# Tuning a helical minibinder against the ribonuclease VapC

Target, VapC from Hyphomicrobiales (possibly one domain of the protein): MIDASALLAILLEEPEARNVRGRIASADGPFTSPLAIYETVARLVRLYGMSPQQADAIVRALLKEYGAKIVDVDDTITPHALDALDRYGRGRHPARLNFGDCFAYACARAHDAPLIYKGDDFAKTDLA

Starting binder, 64 residues: MNEKEVRRLIRLIEFLLRVLEKGIDEELIKAVKFLIKKLKKLDPDLKKVVKKMEKILERIIRRQ

In silico complex, binder last:
Amino acid sequence: MIDASALLAILLEEPEARNVRGRIASADGPFTSPLAIYETVARLVRLYGMSPQQADAIVRALLKEYGAKIVDVDDTITPHALDALDRYGRGRHPARLNFGDCFAYACARAHDAPLIYKGDDFAKTDLA
Amino acid sequence: MNEKEVRRLIRLIEFLLRVLEKGIDEELIKAVKFLIKKLKKLDPDLKKVVKKMEKILERIIRRQ
Repeated sequence: MIDASALLAILLEEPEARNVRGRIASADGPFTSPLAIYETVARLVRLYGMSPQQADAIVRALLKEYGAKIVDVDDTITPHALDALDRYGRGRHPARLNFGDCFAYACARAHDAPLIYKGDDFAKTDLA
Repeated sequence: MNEKEVRRLIRLIEFLLRVLEKGIDEELIKAVKFLIKKLKKLDPDLKKVVKKMEKILERIIRRQ
């Protein structure tokens, strides 16, 4: 599961970009969610002042280059997201997962997939 | 925008031009045009780089 933090690390050439590219390229069936796309798009809109449609095209170009699929977020994901909130949420755990983090965690758990991310957001979770 | 951020924008545009060489996408073309315009406004001394990018994009559009 490719988190928005990983997509942004590549698109913005952050120091972690090489490591993240390697993890995506080595993944068996890489995928992301509509929520990770939305978060990445929103960050590009804020950073560059482009339209959401232009930013969406950029994000989708990156996903296509890695052969990454987009999986639906349906109600089967909800229990995993609520478990993430309960176990790792802000005010509940040092990991301090926000809304987007909880759904990235949930998508990874529901599909029994590793989470591909940048930084420390998930470092204190069982998906580290 | 500092020098590192300008370089990141240049690399992003170059990546997207390589994607467009493999297949045209109208929204991606609009995104690349927007980013080239932004780069030109941020650093007028990059005129050579901007002209090269514009020529590559024009060539890609014309061949499709």

The site on the target is mostly helical. It offers nonpolar side chains (L11, L12, M50, I58, A61, L62), the aromatic Y48, and polar or charged groups (E13, Q54, K64, E65). The binder meets it with helices 1 and 2. Below, target residues are labelled as such, and all others belong to the binder.

Every structure and every effect on binding here is computed, not measured. Each step makes several replacements in the baseline, the best design so far.

## Around target I58, Y48 and Q54

Step 1 makes R8->E, L16->M and L28->F. R8 lies against target L12 and hydrogen-bonds to its backbone, L16 touches target I58, and L28 covers target A57, I58 and A61. Here the replacements lower predicted binding, so the baseline stays. M16 and F28 keep the same partners, but E8 loses the hydrogen bond and brings a negative charge near target E14. That repulsion may contribute, as may the lost contacts of A31 with target I58 and F34 with target Y48.

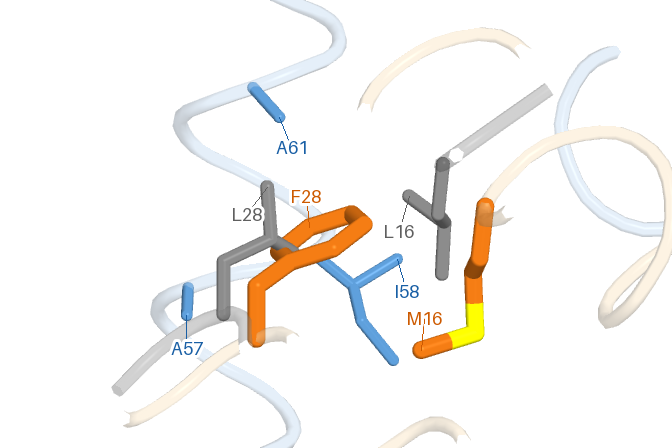
L28->F and L16->M near target A57, I58 and A61, with old side chains in gray, new ones in orange and target residues in blue. Dashes in these pictures mark polar contacts in a single prediction; the description keeps to bonds found in a majority of the models.

Step 2 tries R11->H, D25->E and K38->R. R11 forms a salt bridge with target E13, D25 grazes target A57, and K38 rests on target Y48. The variant is predicted to bind about equally and is not kept. H11 still touches target E13 without the salt bridge, which suggests that this charge pair is dispensable. E25 and R38 behave like their predecessors.

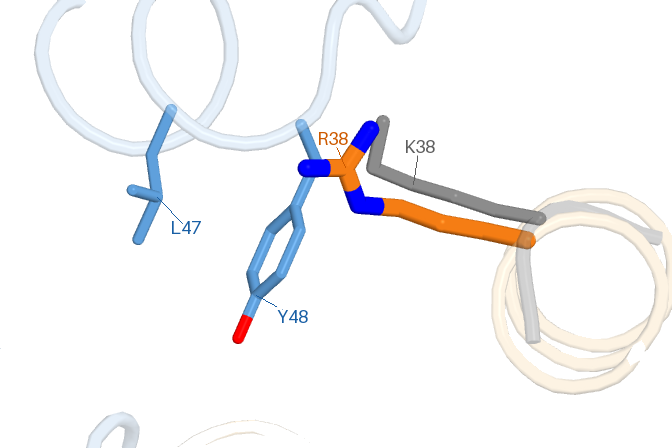
K38->R beside target L47 and Y48.

Step 3 combines R11->F, K30->S, K38->Y and I56->T. R11 and K38 meet target E13 and Y48, K30 barely reaches target Q54, and I56 sits in helix 3, off the interface. For this set, predicted binding is higher, and all four replacements enter the baseline. F11 and Y38 retain the old partners, while S30 gains hydrogen bonds to target Q54, including through backbone. A short polar side chain can bond with little loss of freedom, a plausible benefit, though no replacement is isolated.

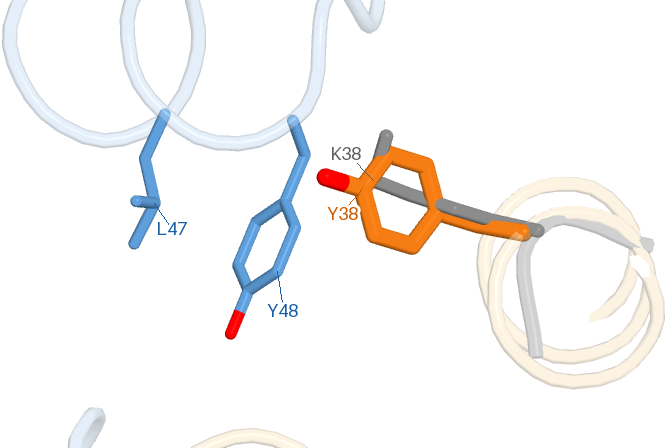
K38->Y beside target L47 and Y48.

## The hydrophobic face and its rim

Step 4 introduces F11->A, F15->Y, L35->F and Y38->F. F11 touches target E13, F15 lies on target L62 and E65, L35 meets target Y48 and M50, and Y38 also meets target Y48. The variant is expected to associate less readily than the baseline and is dropped. Y15 hydrogen-bonds to target E65 but leaves target L62, F35 additionally reaches target I58, and F38 keeps its partner. A11 and the unchanged R8 lose their hold on the target, so looser anchoring of helix 1 may outweigh the additions.

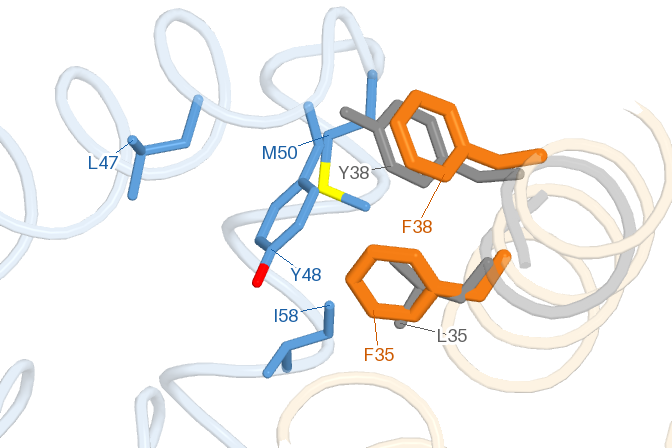
L35->F and Y38->F among target L47, Y48, M50 and I58.

Step 5 makes R8->L, L12->E, F15->Q and F34->T. R8 bonds to the backbone of target L12, while the binder's own L12 brushes target L11, Y48 and I58. F15 rests on target L62 and E65, and F34 spans target Y48, G49, M50 and Q54. Swapped into the baseline, these replacements severely impair predicted binding and are discarded. No reliable pose emerges, so there are no new contacts to read. Making three hydrophobic residues polar probably removes much of the surface that drives association.

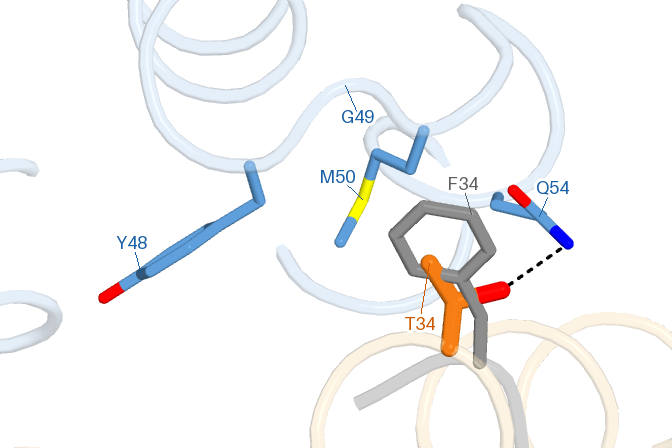
F34->T with target Y48, G49, M50 and Q54.

Step 6 tests E27->N, E54->R and R59->D. E27 lies against target Q53 and A57, and the other two, in helix 3, have no lasting target contact. Here predicted binding holds steady, as does the baseline. N27 only skims the target. The two charge reversals remain outside the interface, which likely explains why they are tolerated.

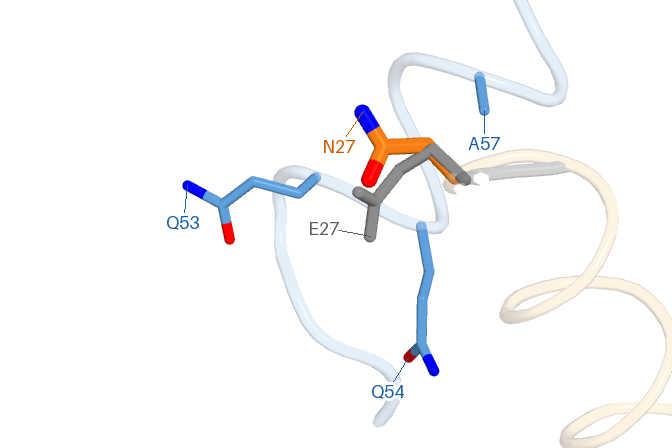
E27->N near target Q53, Q54 and A57.

Step 7 brings F11->H, K22->N, A31->L and L35->E. F11 touches target E13, K22 forms a salt bridge with target E65, A31 fits against target Q54 and I58, and L35 sits on target Y48 and M50. The variant is modelled to bind far worse and is rejected. Its placement is too uncertain to inspect. Leucine may crowd the space that alanine fills, and glutamate at position 35 would be costly to shield from water.

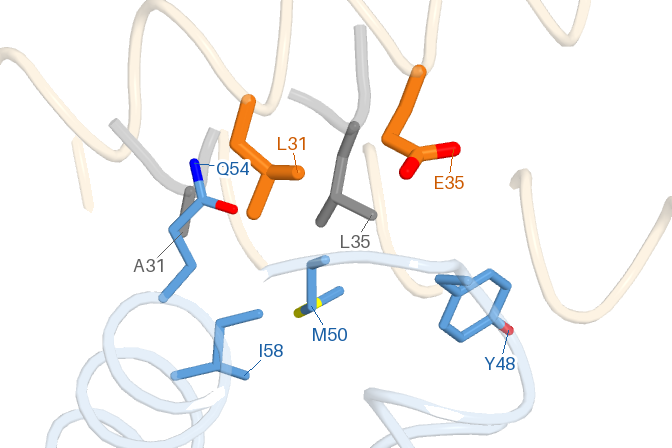
A31->L and L35->E with target Y48, M50, Q54 and I58.

Step 8 applies F15->I, K22->F, L28->Y and A31->S. F15 and K22 both meet target E65, with F15 also on target L62. L28 covers target A57, I58 and A61, and A31 touches target Q54 and I58. For this combination, predicted binding is much lower, and the baseline stands. I15 stays in contact, F22 disengages, and R18 takes over the salt bridge. Y28 hydrogen-bonds to target K64 and S31 to the backbone of target Q54, but both leave target I58, while L35 loses its partners. The new polar bonds seem a poor trade for that nonpolar packing.

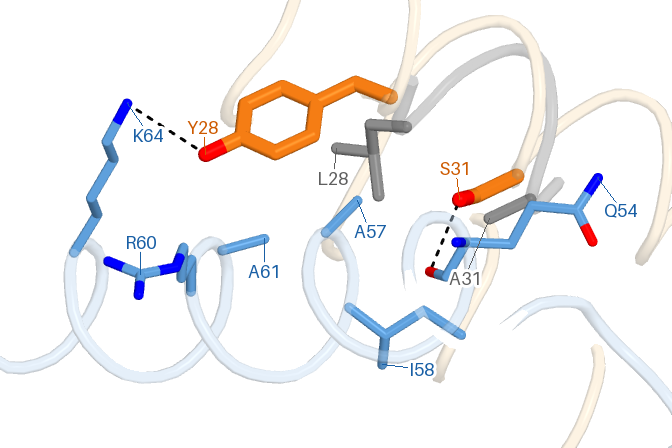
L28->Y and A31->S near target Q54, A57, I58, A61 and K64.

## Where helices 1 and 2 meet the target helices

Step 9 makes L16->F, E27->T and L35->W. L16 touches target I58, E27 meets target Q53 and A57, and L35 rests on target Y48 and M50. The variant is expected to associate less readily and is set aside. F16 spreads across target L11, I58, A61 and L62, W35 adds target I58, and T27 keeps its partners, while V19 loses target A61. More contact need not mean a better fit: the larger rings may prop the helices away from their preferred position.

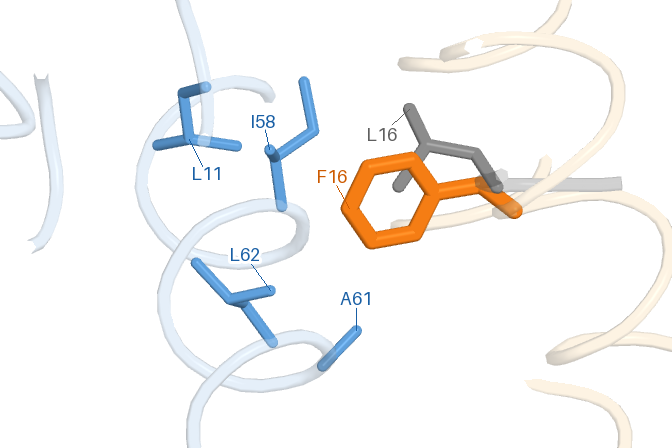
L16->F among target L11, I58, A61 and L62.

Step 10 tries L9->V, L16->S and G23->E. L9 lies on target Y48, L16 lies on target I58, and G23, in the loop after helix 1, has no stable partner. In the baseline, these changes boost predicted binding, and all three are carried forward. V9 keeps its contact, S16 barely reaches the target, and E23 forms a salt bridge with target K64. F11 and L12 now pack against target L11, and L12 against target Y48 too, although K22 and F15 let go of target E65. The new charge pair may help, and smaller side chains may let helix 1 settle differently, consistent with the poorer methionine and phenylalanine variants at position 16.

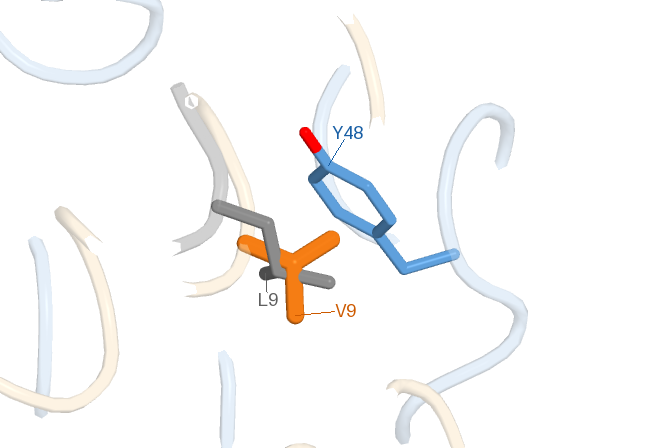
L9->V beside target Y48.

Step 11 combines R8->V, L28->W and A31->N. R8 bonds to the backbone of target L12, L28 covers target A57 and I58, and A31 meets target Q54 and I58. Here predicted binding falls sharply, and nothing is kept. No dependable pose is found. Valine cannot make arginine's side-chain hydrogen bond, and the other two replacements may be too bulky for the surface around target I58.

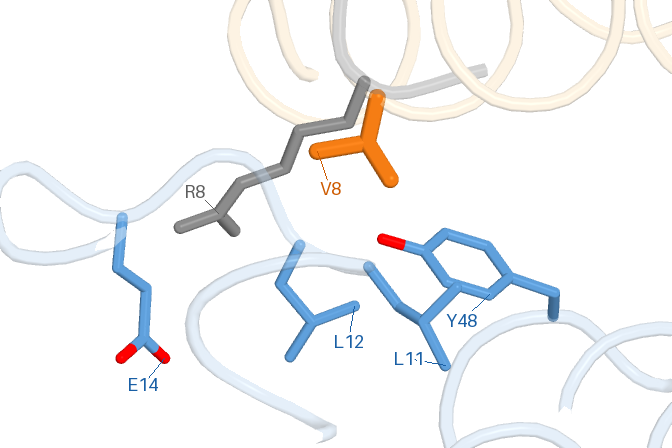
R8->V near target L11, L12, E14 and Y48.

## Helix 3 and the contacts at target Y48, A61 and Q53

Step 12 makes Y38->K, E54->Q and E58->N. Y38 rests on target Y48, while both glutamates lie in helix 3, clear of the target. The variant is predicted to bind about equally, so Y38 and the glutamates stay. K38 packs on the same ring, as the long carbon chain of lysine allows. This suggests that tyrosine here was not the main source of the gain in step 3.

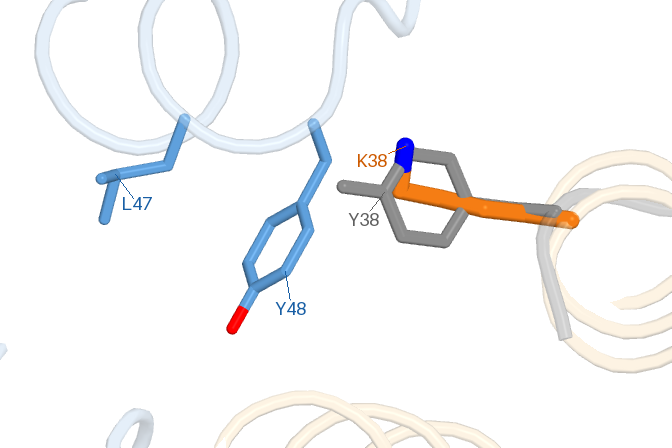
Y38->K beside target L47 and Y48.

Step 13 introduces N2->K, V19->A and K47->P. Of the old residues, only V19 steadily touches the target, at A61. For these replacements, predicted binding is higher, and the variant becomes the baseline. A19 barely reaches target A61, and K2 and P47 make no lasting contact. The contacts do not explain the gain, though an effect on the binder's own shape is possible.

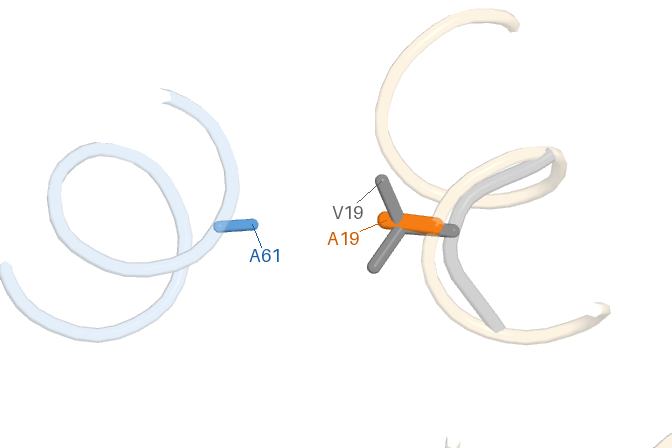
V19->A facing target A61.

Step 14 tests V9->K, F11->V, L12->W and F15->Y. V9 and L12 touch target Y48, F11 and L12 touch target L11, and F11 also meets target E13. F15 now covers target I58, A61 and L62. The variant is expected to associate far less readily and is discarded. Its pose is unreliable. Changing charge, size and polarity together probably spoils the nonpolar face of helix 1, but no single replacement can be blamed.

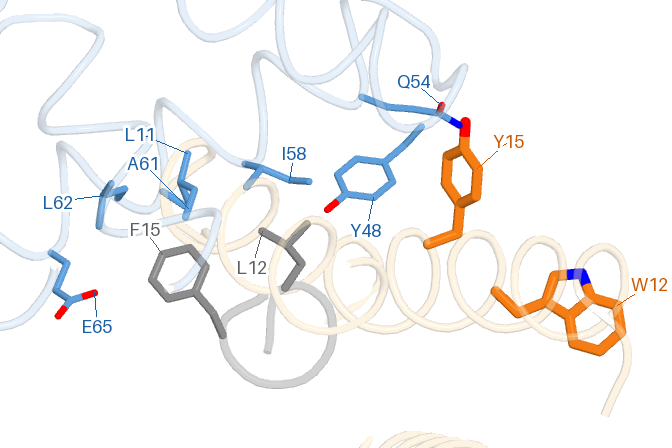
F15->Y and L12->W, laid onto the earlier design's pose, near target L11, Y48, I58, L62 and E65.

Step 15 applies E27->N, D45->S and E54->R. E27 lies against target Q53 and A57, and the others have no steady partner. Swapped in, they leave predicted binding about the same and are not adopted. N27 retains only target Q53. As in step 6, this rim position seems not to need its charge.

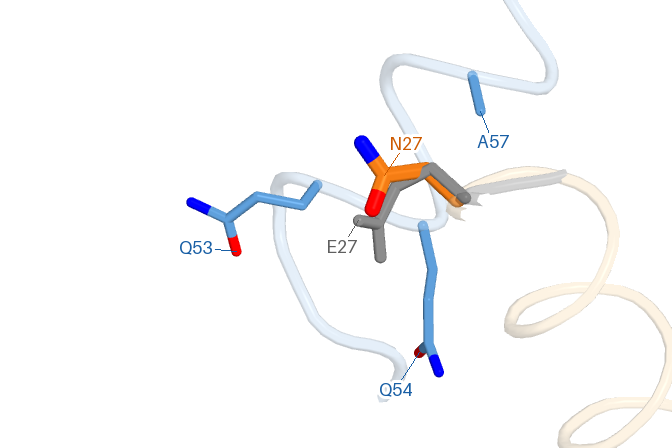
E27->N near target Q53, Q54 and A57.

Step 16 makes R8->F, E27->M and F34->E. R8 bonds to the backbone of target L12, E27 touches target Q53 and A57, and F34 spans target Y48, G49, M50 and Q54. Here predicted binding drops steeply, and the baseline is retained. F8 still touches target L12 but loses the hydrogen bond, and E34 keeps only target M50. M27 adds target Q54 and L35 regains target Y48, apparently too little to offset those losses.

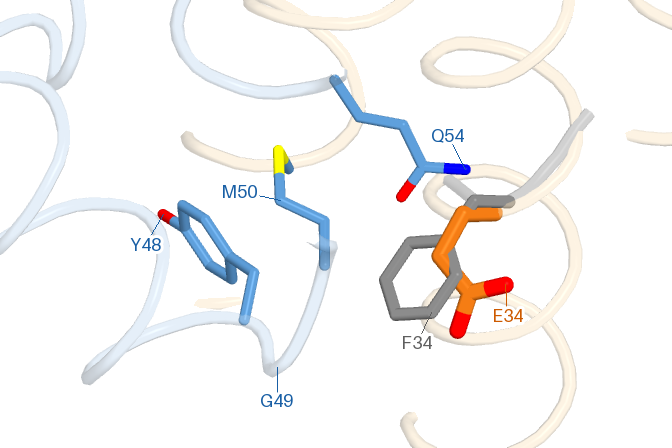
F34->E with target Y48, G49, M50 and Q54.

## What this target wants

The best design comes from step 13 and carries the replacements of steps 3, 10 and 13. Its interface is modelled with confidence, and it is predicted to bind far better than the starting binder.

Its sequence: MKEKEVRRVIFLIEFSLRALEKEIDEELISAVKFLIKYLKKLDPDLPKVVKKMEKTLERIIRRQ

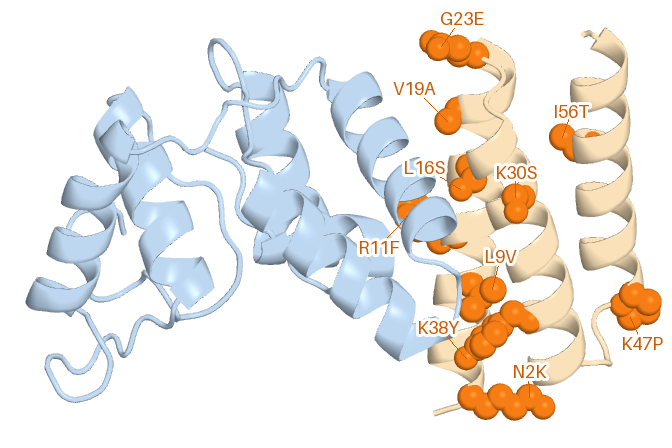
The final complex, with the target in pale blue, the binder in pale orange and side chains that differ from the start as orange spheres.

The predictions favor a closely fitted nonpolar center, though each position is judged only alongside other changes. V9, F11 and L12 cover target L11 and Y48. F15, L28 and the small A31 surround target I58, while F34 and L35 cover target M50, with F34 also on target Y48.

At the edges, the favored design uses arginine at position 8 to reach the backbone of target L12, serine at 30 to bond with target Q54, and glutamate at 23 to pair with target K64. Small residues appear to suit positions 16 and 19. Position 38 accepts tyrosine, lysine or arginine, position 27 accepts asparagine, and helix 3 tolerates changes of charge.

The predictions argue against replacing R8 or F15, adding bulk at positions 16, 28, 31 or 35, and placing charge at 12, 34 or 35. Extra contacts or hydrogen bonds seem unlikely to repay a disturbed hydrophobic fit.